The target is an ACT domain-containing protein from an Acidobacteriota bacterium.

Target sequence: MAIMKQITVFLENVPGRLATLCNTLEERGVNLQAMTTSETSEYGVVRMIVDDVDAATEALKQVELPFSIVDVLGVEFPDKPGALGKVTLQLANAGVNVDYAYITVASDSGNALGVFKVADPPKAEAILLSASSEDQ

Starting binder sequence: MTREERIERIAEKASRPNEYYSDEEFLKKMLKKMSDEDLEELLEIADEVENPEPIVAFLFLWMRRN

Predicted structure:
Amino acid sequence: MAIMKQITVFLENVPGRLATLCNTLEERGVNLQAMTTSETSEYGVVRMIVDDVDAATEALKQVELPFSIVDVLGVEFPDKPGALGKVTLQLANAGVNVDYAYITVASDSGNALGVFKVADPPKAEAILLSASSEDQ
Amino acid sequence: MTREERIERIAEKASRPNEYYSDEEFLKKMLKKMSDEDLEELLEIADEVENPEPIVAFLFLWMRRN
């Protein structure tokens, strides 16, 4: 479990823009660990976790693509029915609202990796760590 | 509020959750290219939001038009 940096960029709603973004990061040796996309009528939103945030942001600056970075909560959990539900229930019981989430595979373990955007990631991490040690 | 003060406030609002040194300077570089009218509009957005994404989305749309 860790506090991670999420990078957000915006893309035109036309074919190929996402592929160009991914290629830009790949050419600079940046590994995309997790990604989700959403769209509005005017643009697409790409949210991503990368292995090297500094390299990624330098690549984005070089192509003059504006971005934002925010803290998010990363949670590894077993890739089994009910595991995600347990994490979300622990957050809900503590009054922690989840603005959005996306799931991928943790490359080291084969567990699922959940990325959760919450208002206070350190507080949410503390809640989950406390609940983990008390899990009966 | 001067043009420079608007730019500083917008950049600060867009970079605060990140606390990344490089984001603020990069944003200022882009903001310095904007008209006074567009800066005033973006400042209104920046004062109403708690996260940087709407600010950065505005910048993206502005750059696409210019």

Nothing here is measured; all structures and effects are predicted.

## Candidate 1

Assuming the binder acquires Phe26→Glu and Glu53→Asp, the complex is predicted to be far less stable. In the binder's second helix, Phe26 rests against target Lys61 and residues 64–67. In its C-terminal helix, Glu53 hydrogen-bonds to target Thr8 and forms a salt bridge with target Arg47. The candidate cannot be placed reliably, perhaps because a charge replaces the ring and the shorter acid has less reach. The starting design remains the running best.

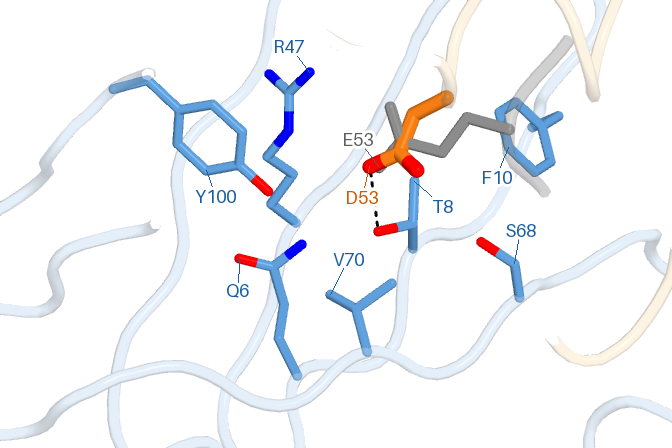
Glu53→Asp, with the old side chain gray, the new one orange, and target residues including Thr8 and Arg47 blue. Only one of the repeated predictions is pictured each time, with dashes for its possible hydrogen bonds; the text counts only contacts that most of the models share.

## Candidate 2

In short, the prediction for Glu19→Asn with Tyr21→Thr is far better. Neither original loop residue holds a steady contact, whereas Asn19 and Thr21 form backbone-to-backbone hydrogen bonds with target Asp71 and Ile69, respectively. Binder Tyr20 also gains contact with target Val70 and Lys117. Removing a negative charge near Asp71 and adding a strand-favoring threonine may help the loop pair with the target strand. Both substitutions enter the running best.

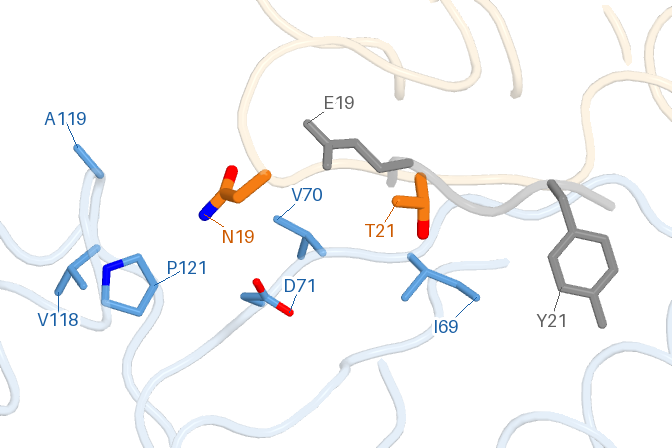
Glu19→Asn and Tyr21→Thr near target Ile69, Val70 and Asp71, with the old binder overlaid on the new pose.

## Candidate 3

It would seem that Ala57→Lys and Phe60→His leave predicted affinity far lower. In the C-terminal helix, Lys57 keeps alanine's contacts with target Phe10 and Tyr43. His60 gains a hydrogen bond to the Phe10 backbone but loses phenylalanine's contact with target Leu65. The binder shifts, and its Asn19 leaves target Asp71. Polar side chains may suit this largely hydrophobic patch poorly.

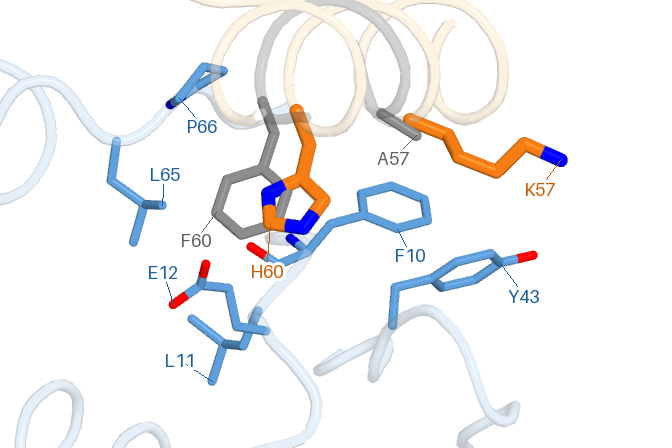
Ala57→Lys and Phe60→His near target Phe10, Tyr43 and Leu65.

## Candidate 4

For Ala57→Gln with Leu61→Phe, the computed verdict is strongly destabilizing. Gln57 retains target Phe10 and Tyr43 and adds a hydrogen bond to the latter, which Phe61 touches as leucine did. However, the binder loop loses its backbone bond to target Asp71, suggesting that extra bulk on the helix unsettles the pairing.

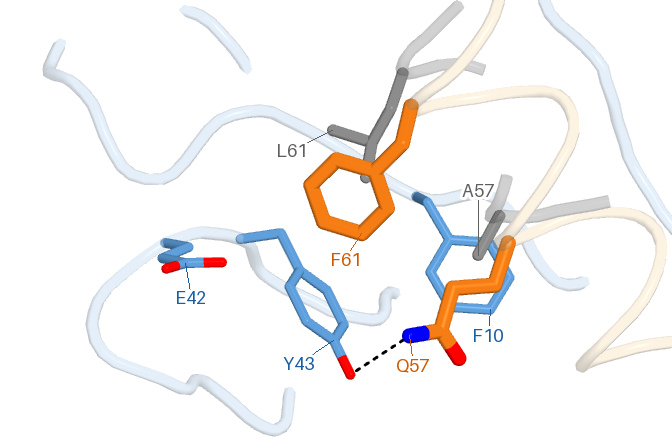
Ala57→Gln and Leu61→Phe beside target Phe10, Glu42 and Tyr43.

## Candidate 5

With Phe60→Ile and Leu61→Pro, predicted affinity falls sharply. In the running best, Phe60 lies against target Phe10, Leu11, Glu12 and Leu65, and Leu61 against target Tyr43. No dependable binding arrangement emerges for the candidate. Isoleucine probably covers less surface, while proline, lacking a backbone amide hydrogen, may distort the helix.

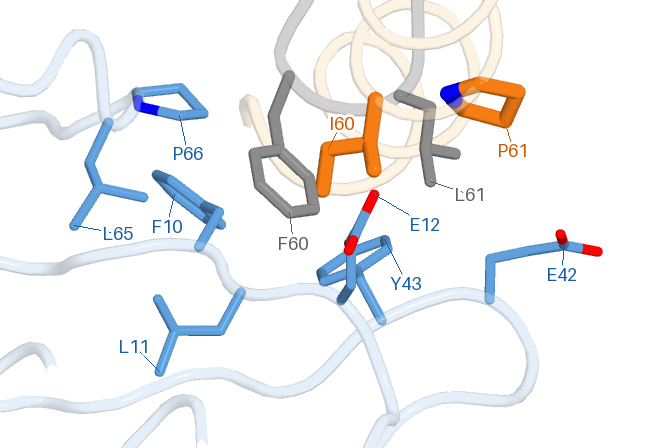
Phe60→Ile and Leu61→Pro with target Phe10, Leu11, Glu12 and Tyr43.

## Candidate 6

If the binder takes on Tyr20→Trp and Lys33→Tyr, the complex is expected to be much less stable. Trp20 gives up target Val70 and Lys117 and only grazes target Asp54 and Thr57. In the second helix, Tyr33 offers no steady contact in place of lysine's salt bridge to target Glu64. The binder shifts and loses its backbone pairing with target Ile69 and Asp71, probably compounding these losses.

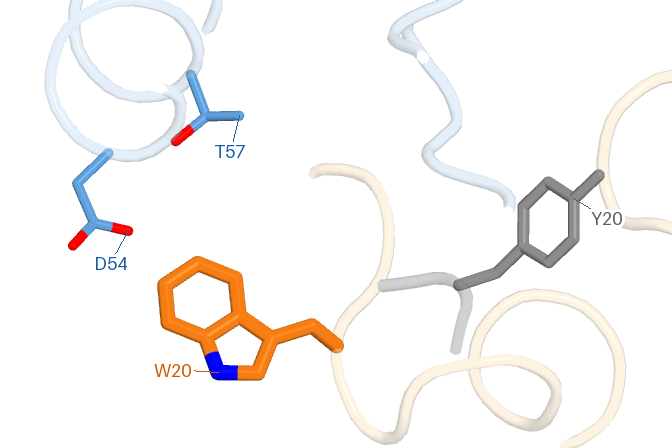
Tyr20→Trp near target Asp54 and Thr57, with the old binder overlaid on the new pose.

## Candidate 7

Summed up in a word, the prediction for Asp23→Tyr with Leu61→Met is worse. Loop position 23 trades a salt bridge with target Lys61 for packing against target Phe67 and a hydrogen bond to its backbone. Met61 reaches target Glu42 as well as Tyr43. These gains apparently fail to offset the lost charge pair and a shift that separates binder Asn19 from target Asp71.

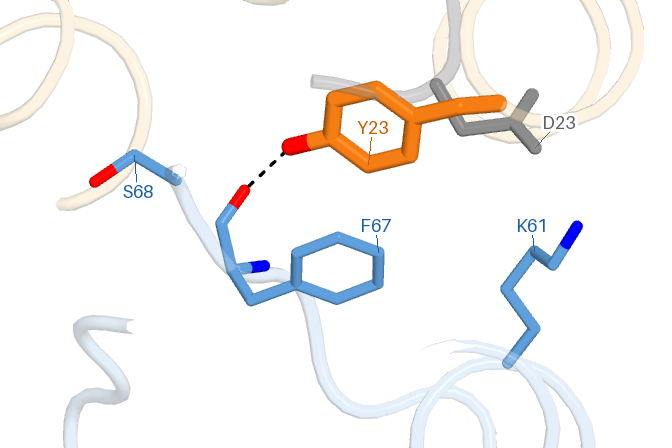
Asp23→Tyr beside target Lys61, Phe67 and Ser68.

## Candidate 8

Pro52→His and Val56→Met appear to leave modelled affinity much lower. In the C-terminal helix, Pro52 only brushes target Ser68, whereas His52 hydrogen-bonds to it and touches target Val70. Met56 keeps target Phe10 and Pro66 but loses Phe67. The larger side chains may displace the binder loop, which loses contact with target Val70 and Asp71.

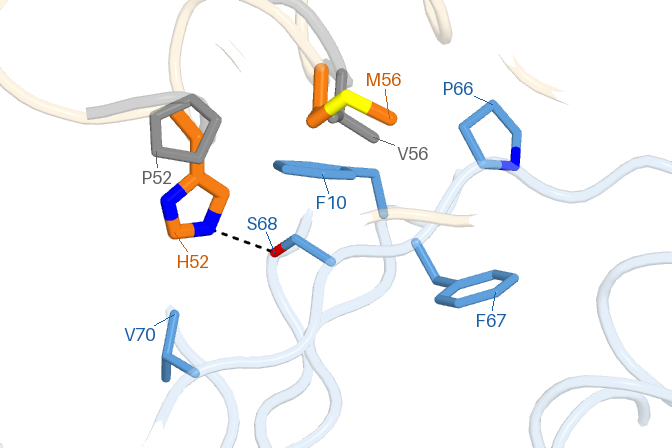
Pro52→His and Val56→Met near target Phe10, Pro66, Ser68 and Val70.

## Candidate 9

The variant carrying Asn19→His and Thr21→Leu is predicted to destabilize binding greatly. These positions exchange their backbone bonds for packing against target Val70 and Ser68, respectively. Binder Asn18 and Tyr20 take over the bonds to target Asp71 and Ile69, so the pairing slips by one residue into a presumably less favorable register.

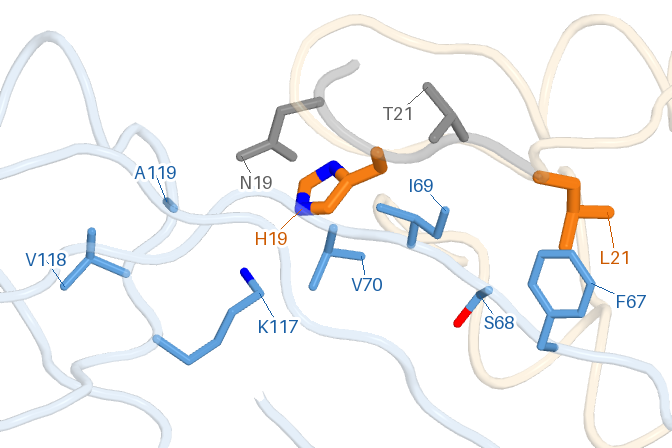
Asn19→His and Thr21→Leu along target Ser68, Ile69 and Val70.

## Candidate 10

With Asn19→Gln and Phe26→Tyr, computed affinity falls. Gln19 loses target Asp71, and binder Thr21 no longer pairs with target Ile69. Tyr26 gains a hydrogen bond to the backbone of target Leu65 while giving up target Glu64 and Pro66. The unpaired loop is a plausible cause, although neither substitution is tested alone.

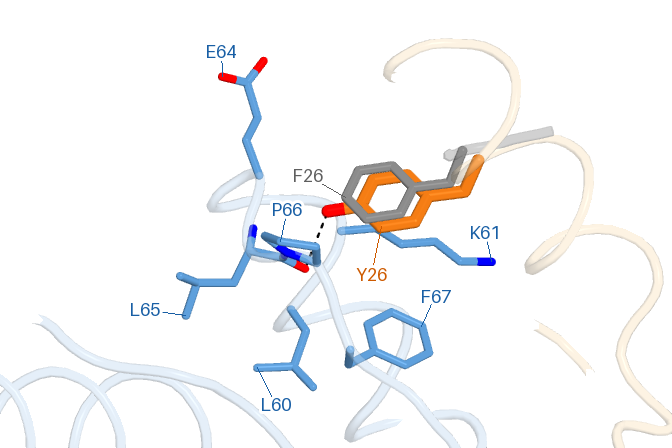
Phe26→Tyr among target Lys61, Leu65 and Phe67.

## Candidate 11

Assuming the binder acquires Asn19→Gln and Arg64→Pro, the modelled complex is far less stable. Gln19 again fails to hold target Asp71, and Pro64 loses arginine's contact with target Glu12. Glutamine's extra length may fit the loop poorly, and proline may fray the end of the C-terminal helix.

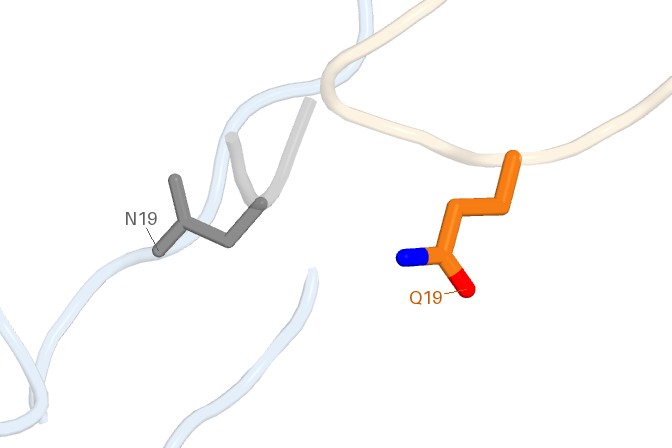
Asn19→Gln, with the old binder overlaid on the new pose and no target residue close enough to draw.

## Candidate 12

Put briefly, the prediction for Met30→Ser with Glu53→Asn is far worse. Met30, in the second helix, lies against target Glu64 and Pro66, and Glu53 pairs with target Arg47. The candidate has no reliable placement. Serine is probably too small to replace methionine's packing, and neutral asparagine cannot form the salt bridge.

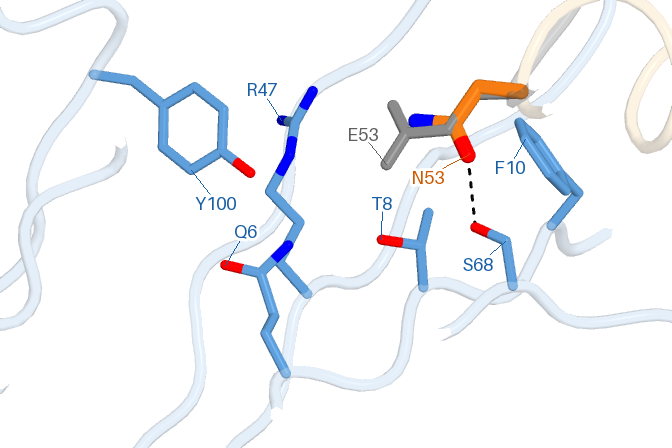
Glu53→Asn with target Thr8, Phe10 and Arg47.

## Candidate 13

It would seem that Phe26→Tyr and Met30→Leu leave predicted affinity far higher. Tyr26 keeps target Lys61, Leu65 and Phe67 and adds a hydrogen bond to the Leu65 backbone. Leu30 retains target Pro66 but not Glu64. In the binder loop, Asn19 gains a hydrogen bond to the backbone of target Ala119, and Thr21 gains one to target Lys5.

Tyr26 makes the same contacts as in candidate 10, so keeping Asn19, adding Leu30, or both may explain the different outcome. Tyr26 and Leu30 join Asn19 and Thr21 in the running best.

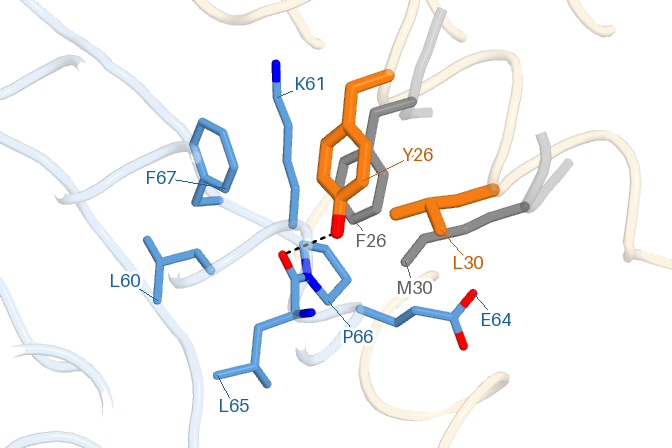
Phe26→Tyr and Met30→Leu beside target Lys61, Leu65, Pro66 and Phe67.

## Candidate 14

For Asp23→Glu with Met63→Ala, the predicted verdict is strongly destabilizing. Glu23 preserves the salt bridge with target Lys61 and also touches target Phe67. In the C-terminal helix, Ala63 loses methionine's contacts with target Glu64 and Pro66. That lost packing may be the main cost, though binder Tyr20 and Ser22 also leave target Ser68.

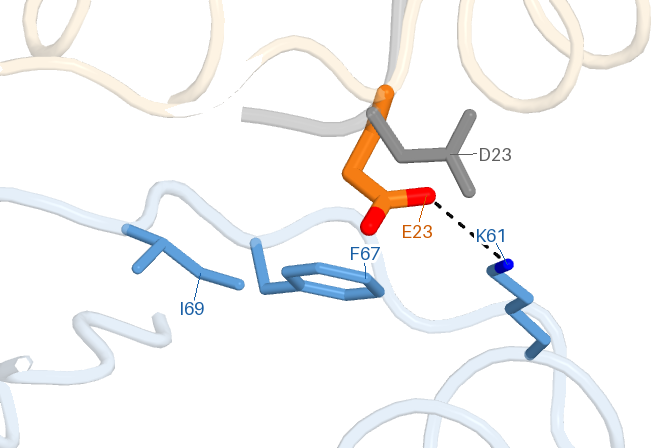
Asp23→Glu near target Lys61, Phe67 and Ile69.

## Candidate 15

With Lys32→Arg and Arg64→Met, predicted affinity stays about where it was. Position 32, in the second helix, has no steady target contact before or after. Met64 rests against target Glu12 as arginine did, suggesting that this contact needs no positive charge. Neither substitution is carried forward.

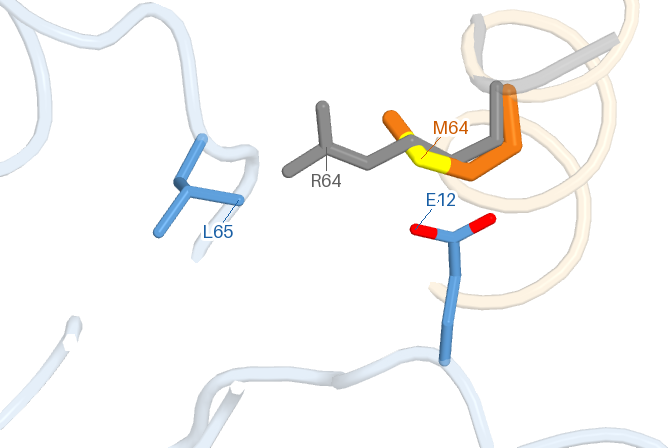
Arg64→Met near target Glu12 and Leu65.

## Candidate 16

Should the binder acquire Leu30→Glu and Phe60→Tyr, the complex is expected to be far less stable. Glu30 loses target Pro66. Tyr60 reaches target Tyr43 and hydrogen-bonds to the backbone of target Glu12, but leaves target Leu65 and Pro66. Binder Asn19 also loses its bonds to target Asp71 and Ala119. The new contacts seem a poor exchange for hydrophobic cover around Pro66.

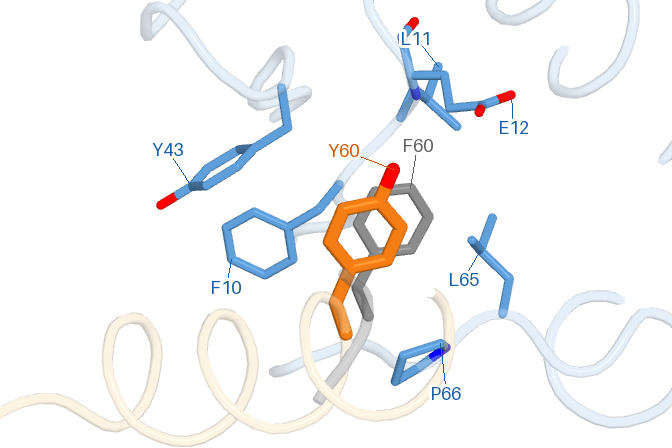
Phe60→Tyr among target Phe10, Glu12, Tyr43 and Pro66.

## Candidate 17

In sum, the prediction for Ser22→Val with Tyr26→Asn is much worse. In the loop, Val22 still touches target Ser68 but loses serine's hydrogen bond to the backbone of target Ile69. Asn26 keeps none of tyrosine's contacts, presumably because a small amide cannot span the surface the ring covers.

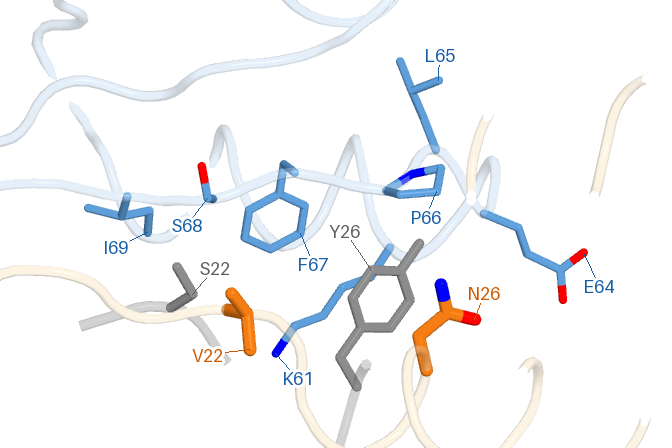
Ser22→Val and Tyr26→Asn near target Leu65, Phe67, Ser68 and Ile69.

## Candidate 18

Val49→Glu and Phe58→Tyr appear to leave computed affinity roughly unchanged. Neither loop position 49 nor helix position 58 steadily contacts the target in either form, which probably explains the tolerance. The running best is retained.

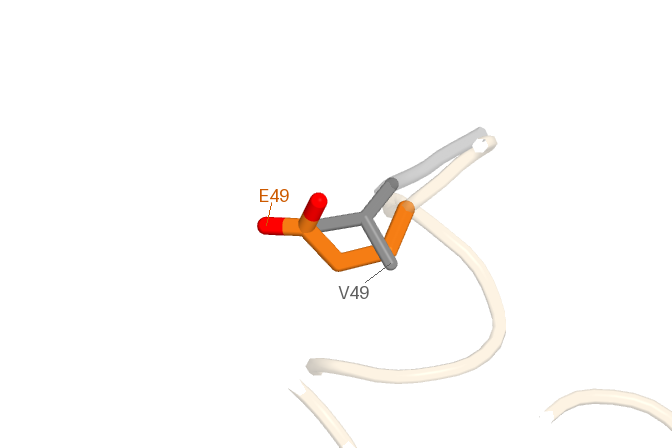
Val49→Glu, with no target residue near enough to draw.

## Candidate 19

The variant carrying Tyr20→Arg and Glu53→Met is predicted to be strongly destabilizing for binding. Arg20 leaves target Ser68 and Val70 for a salt bridge with target Asp54 and a hydrogen bond to target Thr57, close to the like charge of target Lys61. Met53 touches target Phe10 and Val45 but forfeits glutamate's polar bonds to target Thr8 and Arg47. These losses, along with binder Asn19's hydrogen bonds, probably outweigh the gains.

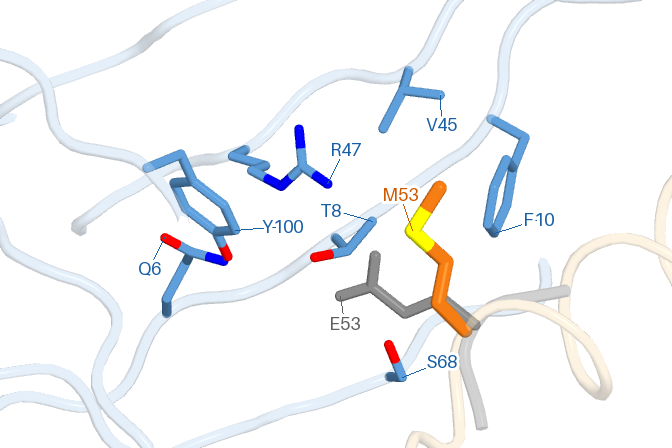
Glu53→Met near target Thr8, Phe10, Val45 and Arg47.

## Final design

Candidate 13 is the best overall and is predicted to bind far better than the starting design. It carries Glu19→Asn, Tyr21→Thr, Phe26→Tyr and Met30→Leu.

Final binder sequence: MTREERIERIAEKASRPNNYTSDEEYLKKLLKKMSDEDLEELLEIADEVENPEPIVAFLFLWMRRN

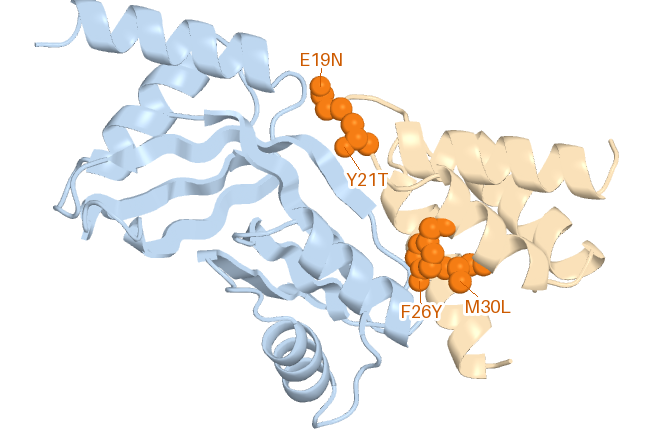
The final complex, with the target pale blue, the binder pale orange and the side chains that differ from the start as orange spheres.

## What the target wants

Because all substitutions come in pairs, preferences at single positions are inferred. The predictions favor a binder loop whose backbone pairs with target Ile69 and Asp71, with asparagine at 19, tyrosine at 20 and small hydroxyl-bearing residues at 21 and 22. Many poorer candidates lose part of this pairing, even when their substitutions lie elsewhere.

On the binder's helices, the predictions favor an aromatic ring at 26, best as tyrosine alongside Leu30, and hydrophobic cover of the target's Phe10 and Pro66 region by Val56, a small Ala57, Phe60 and Met63. They also favor complementary charges, with binder Glu53, Asp23 and Lys33 facing target Arg47, Lys61 and Glu64, respectively. Binder positions 32, 49 and 58 tolerate the changes tried, and 64 accepts methionine.

The predictions disfavor proline late in the C-terminal helix, extra bulk at 52, 56 and 57, charged or small polar residues at 26 and 30, and more polar rings at 60. A new hydrogen bond is rarely expected to repay the loss of loop pairing or hydrophobic packing.